The binder covered a surface built mostly of beta strands on the preprotein translocase subunit SecB from Fluviicola taffensis. One strand of the 93-residue minibinder ran alongside a target strand, joined to it by backbone hydrogen bonds, with a binder helix resting nearby. All structures and outcomes here were computed, with each edit judged from a predicted interface and nothing measured.

Target sequence: MLQPIKAHRVVSAKVIADKIHITGFRILHAEMNSPFDFDTNAIKLFDNTTKFDLAFNLEENLIKSDFFIEIKTESKENTNLEEATAKFHFAYIFNVENFKELTVVVDDTNLDINGGLANSLASIVYSTTRGILMTRFQGTALADFILPVRDPNELIN

Starting binder: MYVEVAVRIIRDGEPFRFALPVPIESTDNLAEQAERILLDLLEEFAEENGLEESDLDEFEGLVVSPEGQVFSMFIDFSELARLIDEIRLRRRQ

A model of the two together, with the target as the first chain:
């Protein structure tokens, strides 16, 4: 009696949005320098730099994202006014229900994370930070700064 | 000239507040000067009370120039120290 060769679906772990939970948020460091009488029409552009780090706790199924951002105005003309600046360090805590299925332990200090998961977390952190900064900058010299849309792969080291 | 400085430090859930003028030579690079002033005051507070900075909960500082430029700083010590220690402890076990 011959059994037919069954077609097997290759089941791979996938990033599932409903399994990603933001379970914590903290502002760990914040600085702002805003001139009292800053003329927003004098702003030529905003410069920003960002850094995105992930850290993991496999035992507790937790992921910490550290997001650092610095922002500075560049004025249109030679002025004696100091530029407006801001620096932030945000910490996001995630619980990902299928986290262990999306990771491979390489050795005692290295963990290989699914690229789609890393991209999803970076996108969430970056987009959430954009919203936070839009609120915090109202009424300041940085009010018109909006964190630009970026490819999340550019954030991941 | 002087900047006006205000500080709030939280220790064990209790606020400590103080304000003082601090002399400066110019307002050039005020953000760097203000950051240094605030961090020096934080260190002085910790030393005078026999504390490490990690023993504090929060630091909030404000520096205002004579022309009204404002620098502000906030640090959350309790969550930063806790999160860092958890990661390191996992690797050592």
């Amino acid at each position: 009696m011959l059994q037919p060769i069954k077609a097997h679906r290759v089941v791979s772990a996938k990033v599932i949005a409903d399994k990603i939970h933001i379970t914590g948020f903290r502002i760990l460091h914040a600085e702002m320098n805003s001139p009292f009488d800053f003329d927003t029409n004098a702003i030529k552009l905003f410069d920003n730099t960002t850094k995105f780090d992930l850290a993991f706790n496999l035992e507790e199924n937790l992921i910490k994202s550290d997001f650092f951002i610095e922002i500075k105005t560049e004025s249109k003309e030679n002025t004696n006014l100091e530029e407006a600046t801001a620096k932030f360090h945000f910490a996001y805590i995630f619980n990902v229900e299928n986290f262990k299925e999306l990771t491979v332990v390489v050795d005692d200090t290295n963990l290989d994370i699914n690229g789609g998961l890393a991209n999803s977390l970076a996108s969430i952190v970056y987009s959430t930070t954009r919203g936070i900064l839009m609120t915090r900058f109202q009424g300041t010299a940085l009010a018109d700064f909006i964190l630009p849309v970026r490819d999340p792969n550019e954030l991941i080291n | 000239m002087y900047v006006e400085v205000a500080v709030r430090i939280i220790r064990d859930g209790e606020p400590f507040r103080f304000a003082l003028p601090v002399p400066i030579e110019s307002t050039d690079n005020l953000a760097e000067q203000a950051e240094r002033i605030l961090l020096d005051l934080l260190e002085e507070f910790a030393e005078e009370n026999g504390l490490e900075e990690s023993d504090l909960d929060e630091f909030e500082g404000l520096v205002v120039s004579p022309e009204g430029q404002v620098f502000s700083m906030f640090i959350d010590f309790s969550e930063l120290a806790r999160l860092i220690d958890e990661i390191r402890l996992r690797r050592r076990q």

The first variant changed binder Ser72 to Thr, in the paired strand, where serine made a backbone hydrogen bond with target Met32. The modelled interface improved, and this became the current lead. Threonine kept that bond, and binder Arg90 gained one with target Leu111. Threonine's preference for strands may have steadied the pairing.

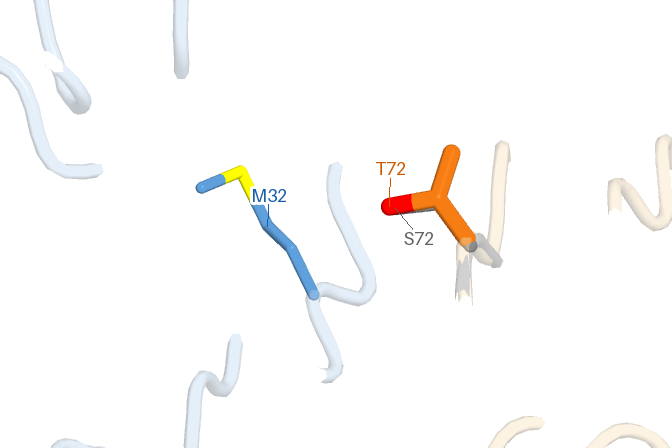
Ser72 to Thr beside target Met32, with the old side chain gray, the new one orange and target residues blue. Only one of the repeated predictions is pictured each time, with dashes for its possible hydrogen bonds; the description keeps to bonds found in a majority of the models.

Binder Gly68, early in the same strand, only grazed target Phe36. With Gly68 to Val, the modelled interaction became much weaker. No reliable pose emerged, so contacts offered no explanation, but glycine may permit a backbone shape or tight fit that valine cannot.

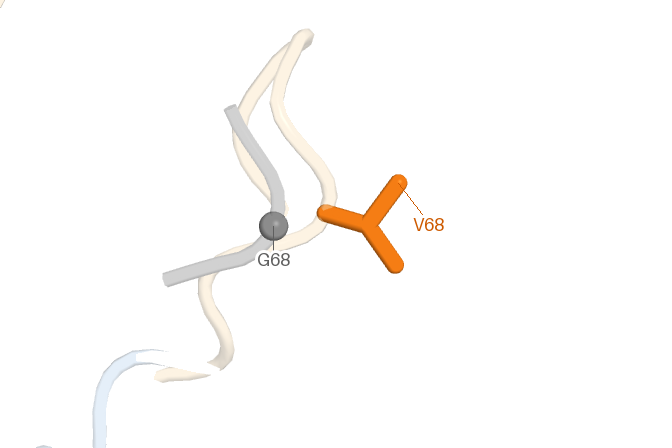
Gly68 to Val, with no target residue near enough to be drawn.

Met73 to His replaced a strand side chain that lay against target Glu31. The variant was a far poorer predicted binder. Histidine touched target His29 and hydrogen-bonded to Glu31, but binder Glu35 lost its contacts with target Glu31 and Lys87, and binder Ala31 its bond to target Glu82. The rigid, polar ring probably fitted less well than flexible methionine.

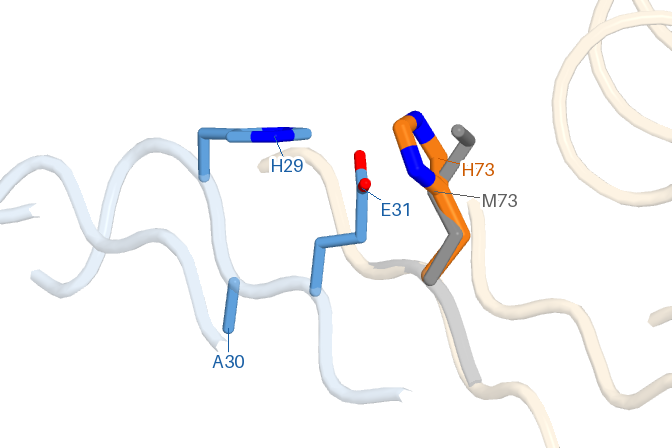
Met73 to His near target His29, Ala30 and Glu31.

One variant combined Thr72 to Trp, Phe74 to Ile, Asp85 to Arg and Leu89 to Phe. On the target, Thr72 had paired with Met32, Phe74 had paired with Ala30 and touched Ile27, and Leu89 had paired with Phe56 and touched Thr109 and Leu111. Asp85 had no lasting partner. The modelled interface deteriorated. Trp72 and Phe89 reached more target residues, but Ile74 no longer met Ile27. No single edit could be blamed from this result.

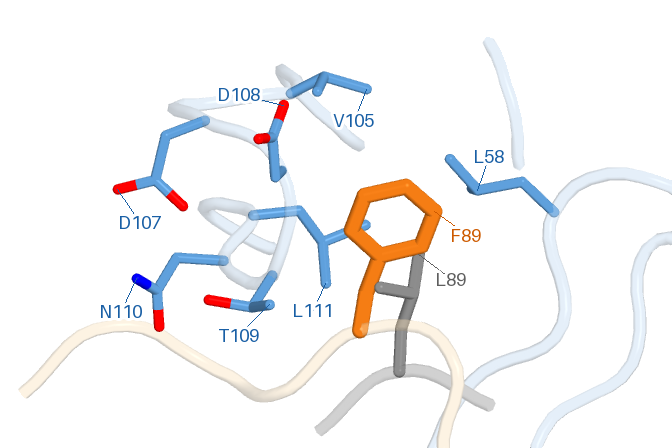
Leu89 to Phe among target Leu58, Val105 and Asp107 through Leu111.

Glu35 to Arg reversed a charge on the binder's first helix, where glutamate sat close to target Glu31 and formed a salt bridge with target Lys87. Predicted binding was essentially unchanged, and the current lead stayed. Arginine bridged to Glu31 but faced Lys87, apparently trading one attraction and one repulsion for another such pair.

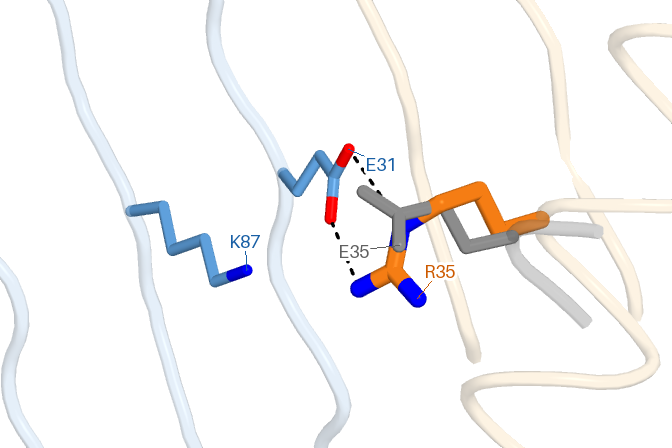
Glu35 to Arg with target Glu31 and Lys87.

Phe74 to Ile was then made alone, replacing the ring that touched target Ile27. The modelled interaction weakened sharply. Isoleucine kept the backbone bond to target Ala30 and leaned against that residue, but lost Ile27. Being hydrophobic and suited to strands was seemingly not enough without the ring's reach.

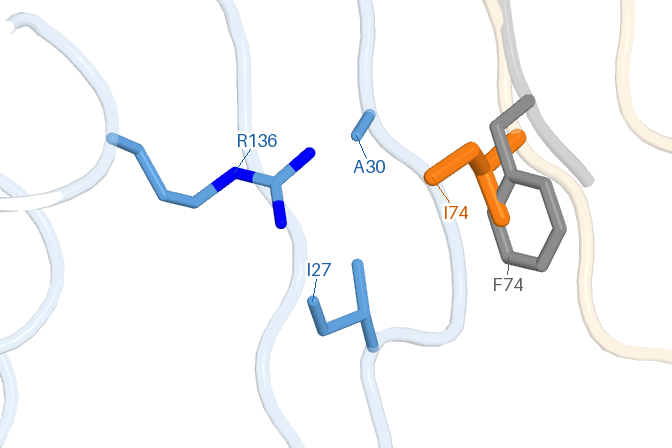
Phe74 to Ile near target Ile27, Ala30 and Arg136.

Asn29 to Arg, Asp76 to Phe, Ile87 to Leu and Arg88 to Tyr came together. Asn29 had brushed target Glu82, Asp76 and Arg88 had made backbone bonds with target Leu28 and Phe56 respectively, and Ile87 had rested on target Ala55, Phe56 and Lys64. This was a poorer predicted binder. Phe76 lay against target Arg26 and Leu28, but Leu87 hardly reached the target and Tyr88 lost the backbone bond. Loosening around Phe56 was a plausible cause, though no edit was isolated.

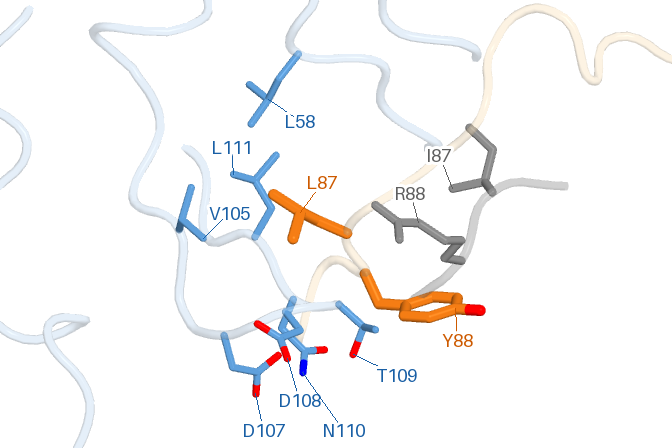
Ile87 to Leu and Arg88 to Tyr near target Leu58, Val105 and Asp107 through Leu111, with the old binder overlaid on the new pose.

Another variant joined Thr72 to Glu, Ile84 to Leu, Leu89 to Phe and Gln93 to Asn. Thr72 had paired with target Met32, Ile84 had touched target Lys64, and Leu89 had met target Phe56, Thr109 and Leu111, while Gln93 had no steady contact. The modelled interaction grew stronger, and all four edits entered the current lead. Glu72 kept the pairing, and Leu84 lost its contact. Phe89 added target Leu58, Val105, Asp108 and Asn110, while Asn93 touched target Asp112 and hydrogen-bonded to the backbone of Ile113. A better-seated tail may explain the gain, but credit could not be divided, and Phe89 had also appeared in a poorer variant.

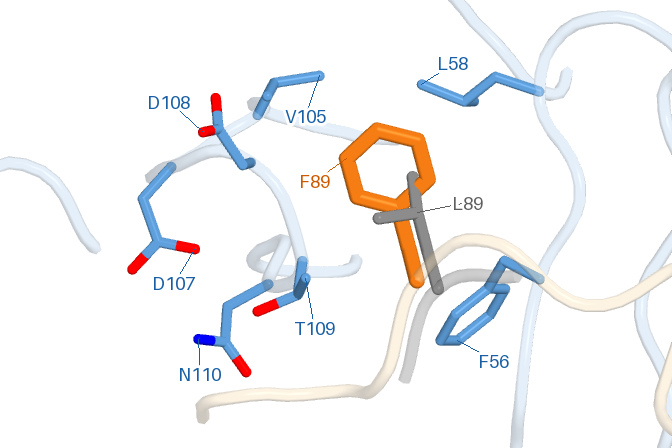
Leu89 to Phe among target Phe56, Leu58, Val105 and Asp107 through Asn110.

Arg90 to Trp altered a residue in the binder's last strand whose backbone bonded to target Thr109 and Leu111. The modelled interface worsened. The pose shifted, both bonds disappeared, and tryptophan only skimmed target Leu54. Binder Glu79 also lost its salt bridge to target Arg26, although binder Asp76 gained one. The bulky ring probably could not fit with the strand in place.

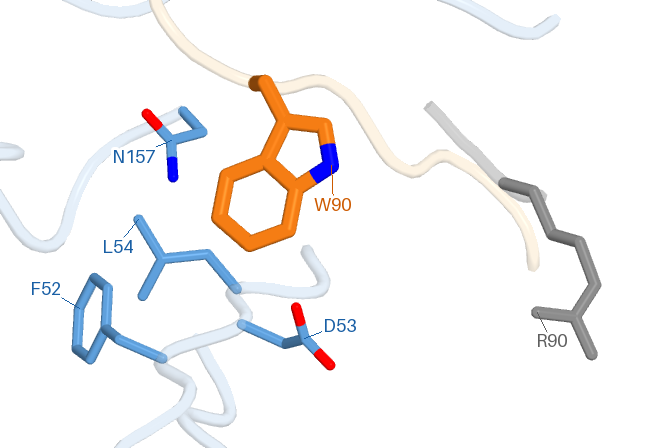
Arg90 to Trp near target Phe52, Asp53, Leu54 and Asn157, with the old binder overlaid on the new pose.

Met73 to Val returned to the side chain lying against target Glu31. It gave a poorer predicted binder. Valine made only glancing contact with target His29, Ala30 and Glu31, and binder Glu35 again lost its partners. The branched side chain was likely too short.

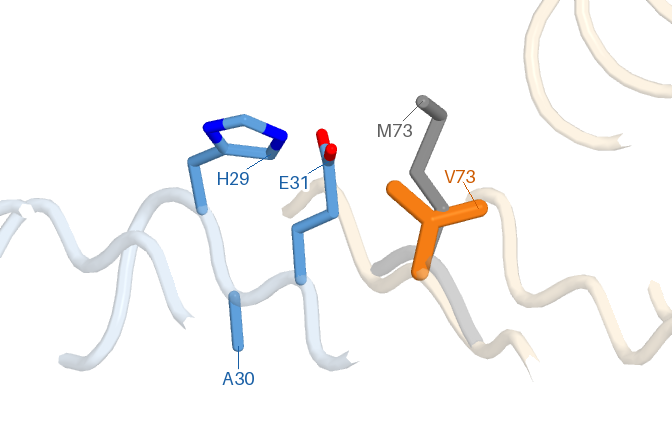
Met73 to Val near target His29, Ala30 and Glu31.

Met73 to Ala trimmed the same Glu31-facing side chain to a methyl group. The modelled interaction weakened. Alanine scarcely met target Ala30 and Glu31, and a new contact between binder Arg90 and target Ala55 did not compensate. Together, the three replacements suggested that methionine's length and flexibility both mattered.

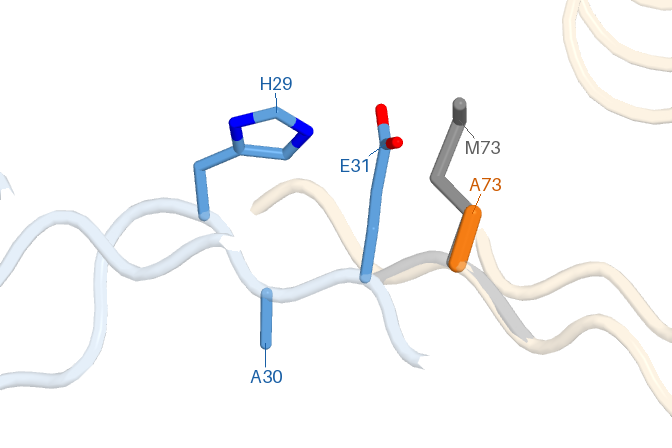
Met73 to Ala near target His29, Ala30 and Glu31.

Ile87 to Phe enlarged a binder loop residue that now touched target Ala55 and Lys64. The variant was a better predicted binder and became the current lead. The ring kept both contacts and added target Phe56, Asn57, Leu62, Ile63 and Ile93. It probably filled a partly hydrophobic patch more completely, outweighing contacts lost by binder Arg88 and Phe89.

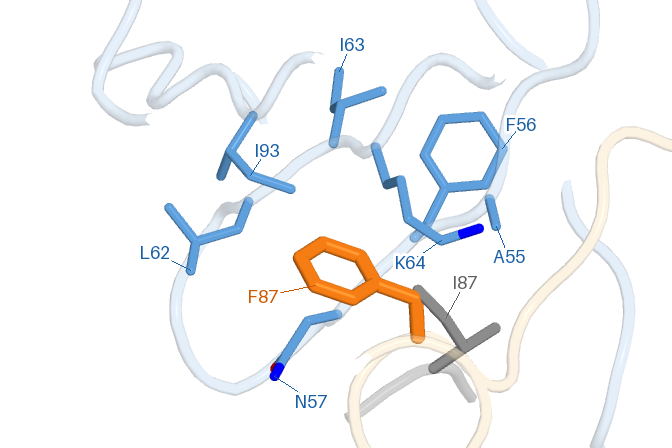
Ile87 to Phe among target Ala55, Phe56, Asn57, Leu62, Ile63, Lys64 and Ile93.

Arg92 to Ile changed a tail residue that touched target Val106, paired with Leu111 and formed a salt bridge with Asp112. The modelled interface held about level, and the edit was not kept. Isoleucine preserved the backbone bond and lay against Val106, Asn110 and Asp112, while binder Asn93 gained a hydrogen bond to Asp112. These contacts may have offset the lost bridge.

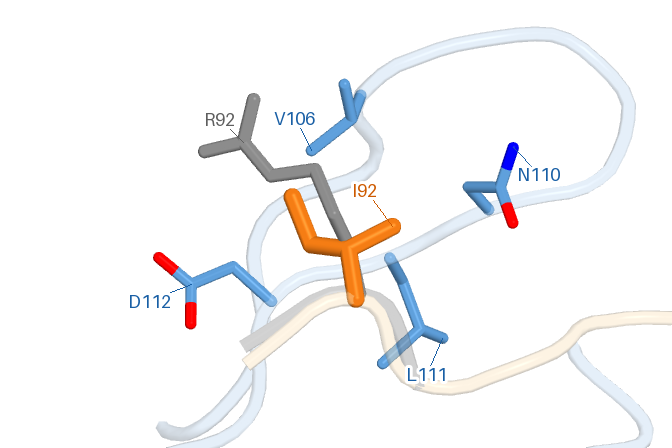
Arg92 to Ile beside target Val106, Asn110, Leu111 and Asp112.

Glu79 to Asp shortened an acid on the binder's second helix that leaned against target Arg26 and formed a salt bridge with it. Predicted binding stayed about the same, so the current lead remained. Aspartate kept both interactions, suggesting that either length would serve.

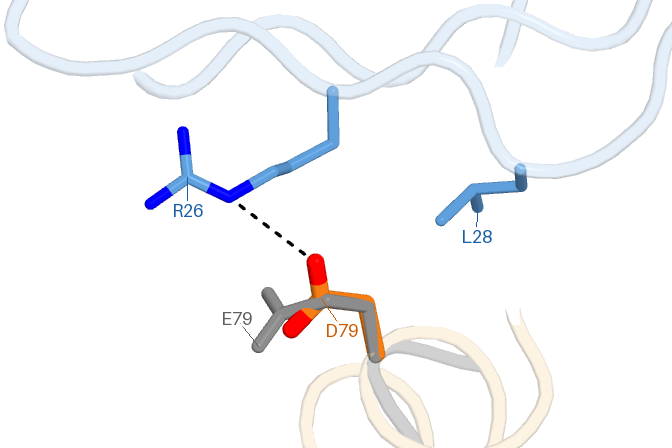
Glu79 to Asp near target Arg26 and Leu28.

Leu30 to Lys put a positive charge in the binder's first helix, where leucine made a hydrogen bond involving backbone with target Glu82. The modelled interaction was little changed, and the edit was left out. Lysine only brushed Glu82 and formed no salt bridge, so the added charge apparently went unused.

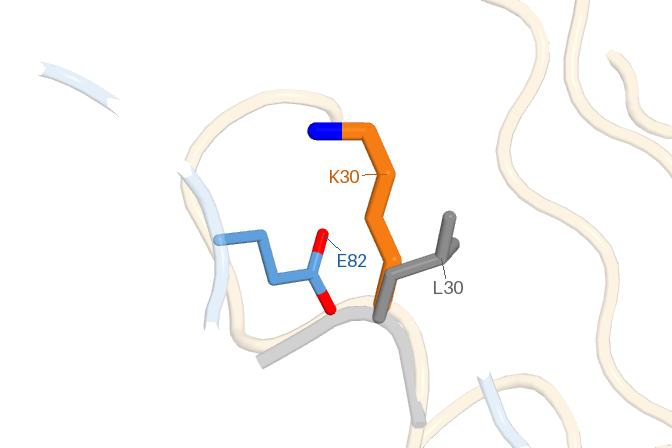
Leu30 to Lys near target Glu82.

The best design overall was the Ile87 to Phe variant, which also carried Glu72, Leu84, Phe89 and Asn93. It was a far better predicted binder than the starting design, with a confidently modelled interface.

Final binder: MYVEVAVRIIRDGEPFRFALPVPIESTDNLAEQAERILLDLLEEFAEENGLEESDLDEFEGLVVSPEGQVFEMFIDFSELARLLDEFRFRRRN

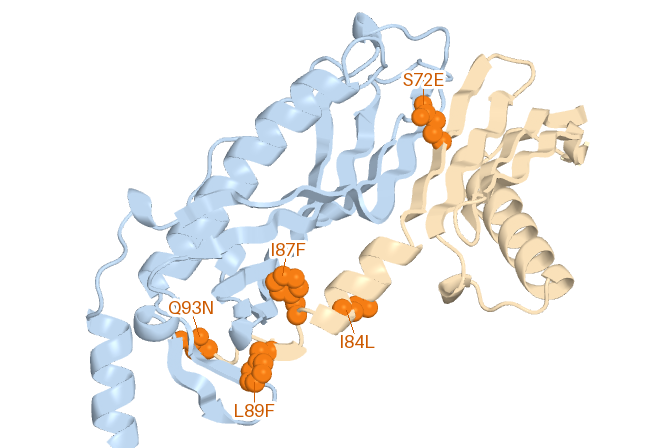
The final complex, with the target pale blue, the binder pale orange and side chains that differ from the start as orange spheres.

For this target, the predictions favored two zones of backbone pairing: binder residues 68 to 76 along target Leu28 to Phe36, and binder residues 88 to 92 against target Phe56, Thr109 and Leu111. In the first, they favored glycine at 68, long, flexible methionine at 73 against target Glu31, and phenylalanine at 74 reaching target Ile27. Position 72 paired through its backbone and accepted varied side chains. Around the second, the clearest gain came from phenylalanine at 87, spread between target Ala55, Leu62 and Ile93, with Phe89 and Asn93 supported only as part of a group.

Changing the charge at binder positions 30, 35 or 92 made little predicted difference, and either acid suited 79. The edits to avoid, by these predictions, were valine at 68, shorter side chains or histidine at 73, isoleucine at 74, and tryptophan in place of the arginine at 90.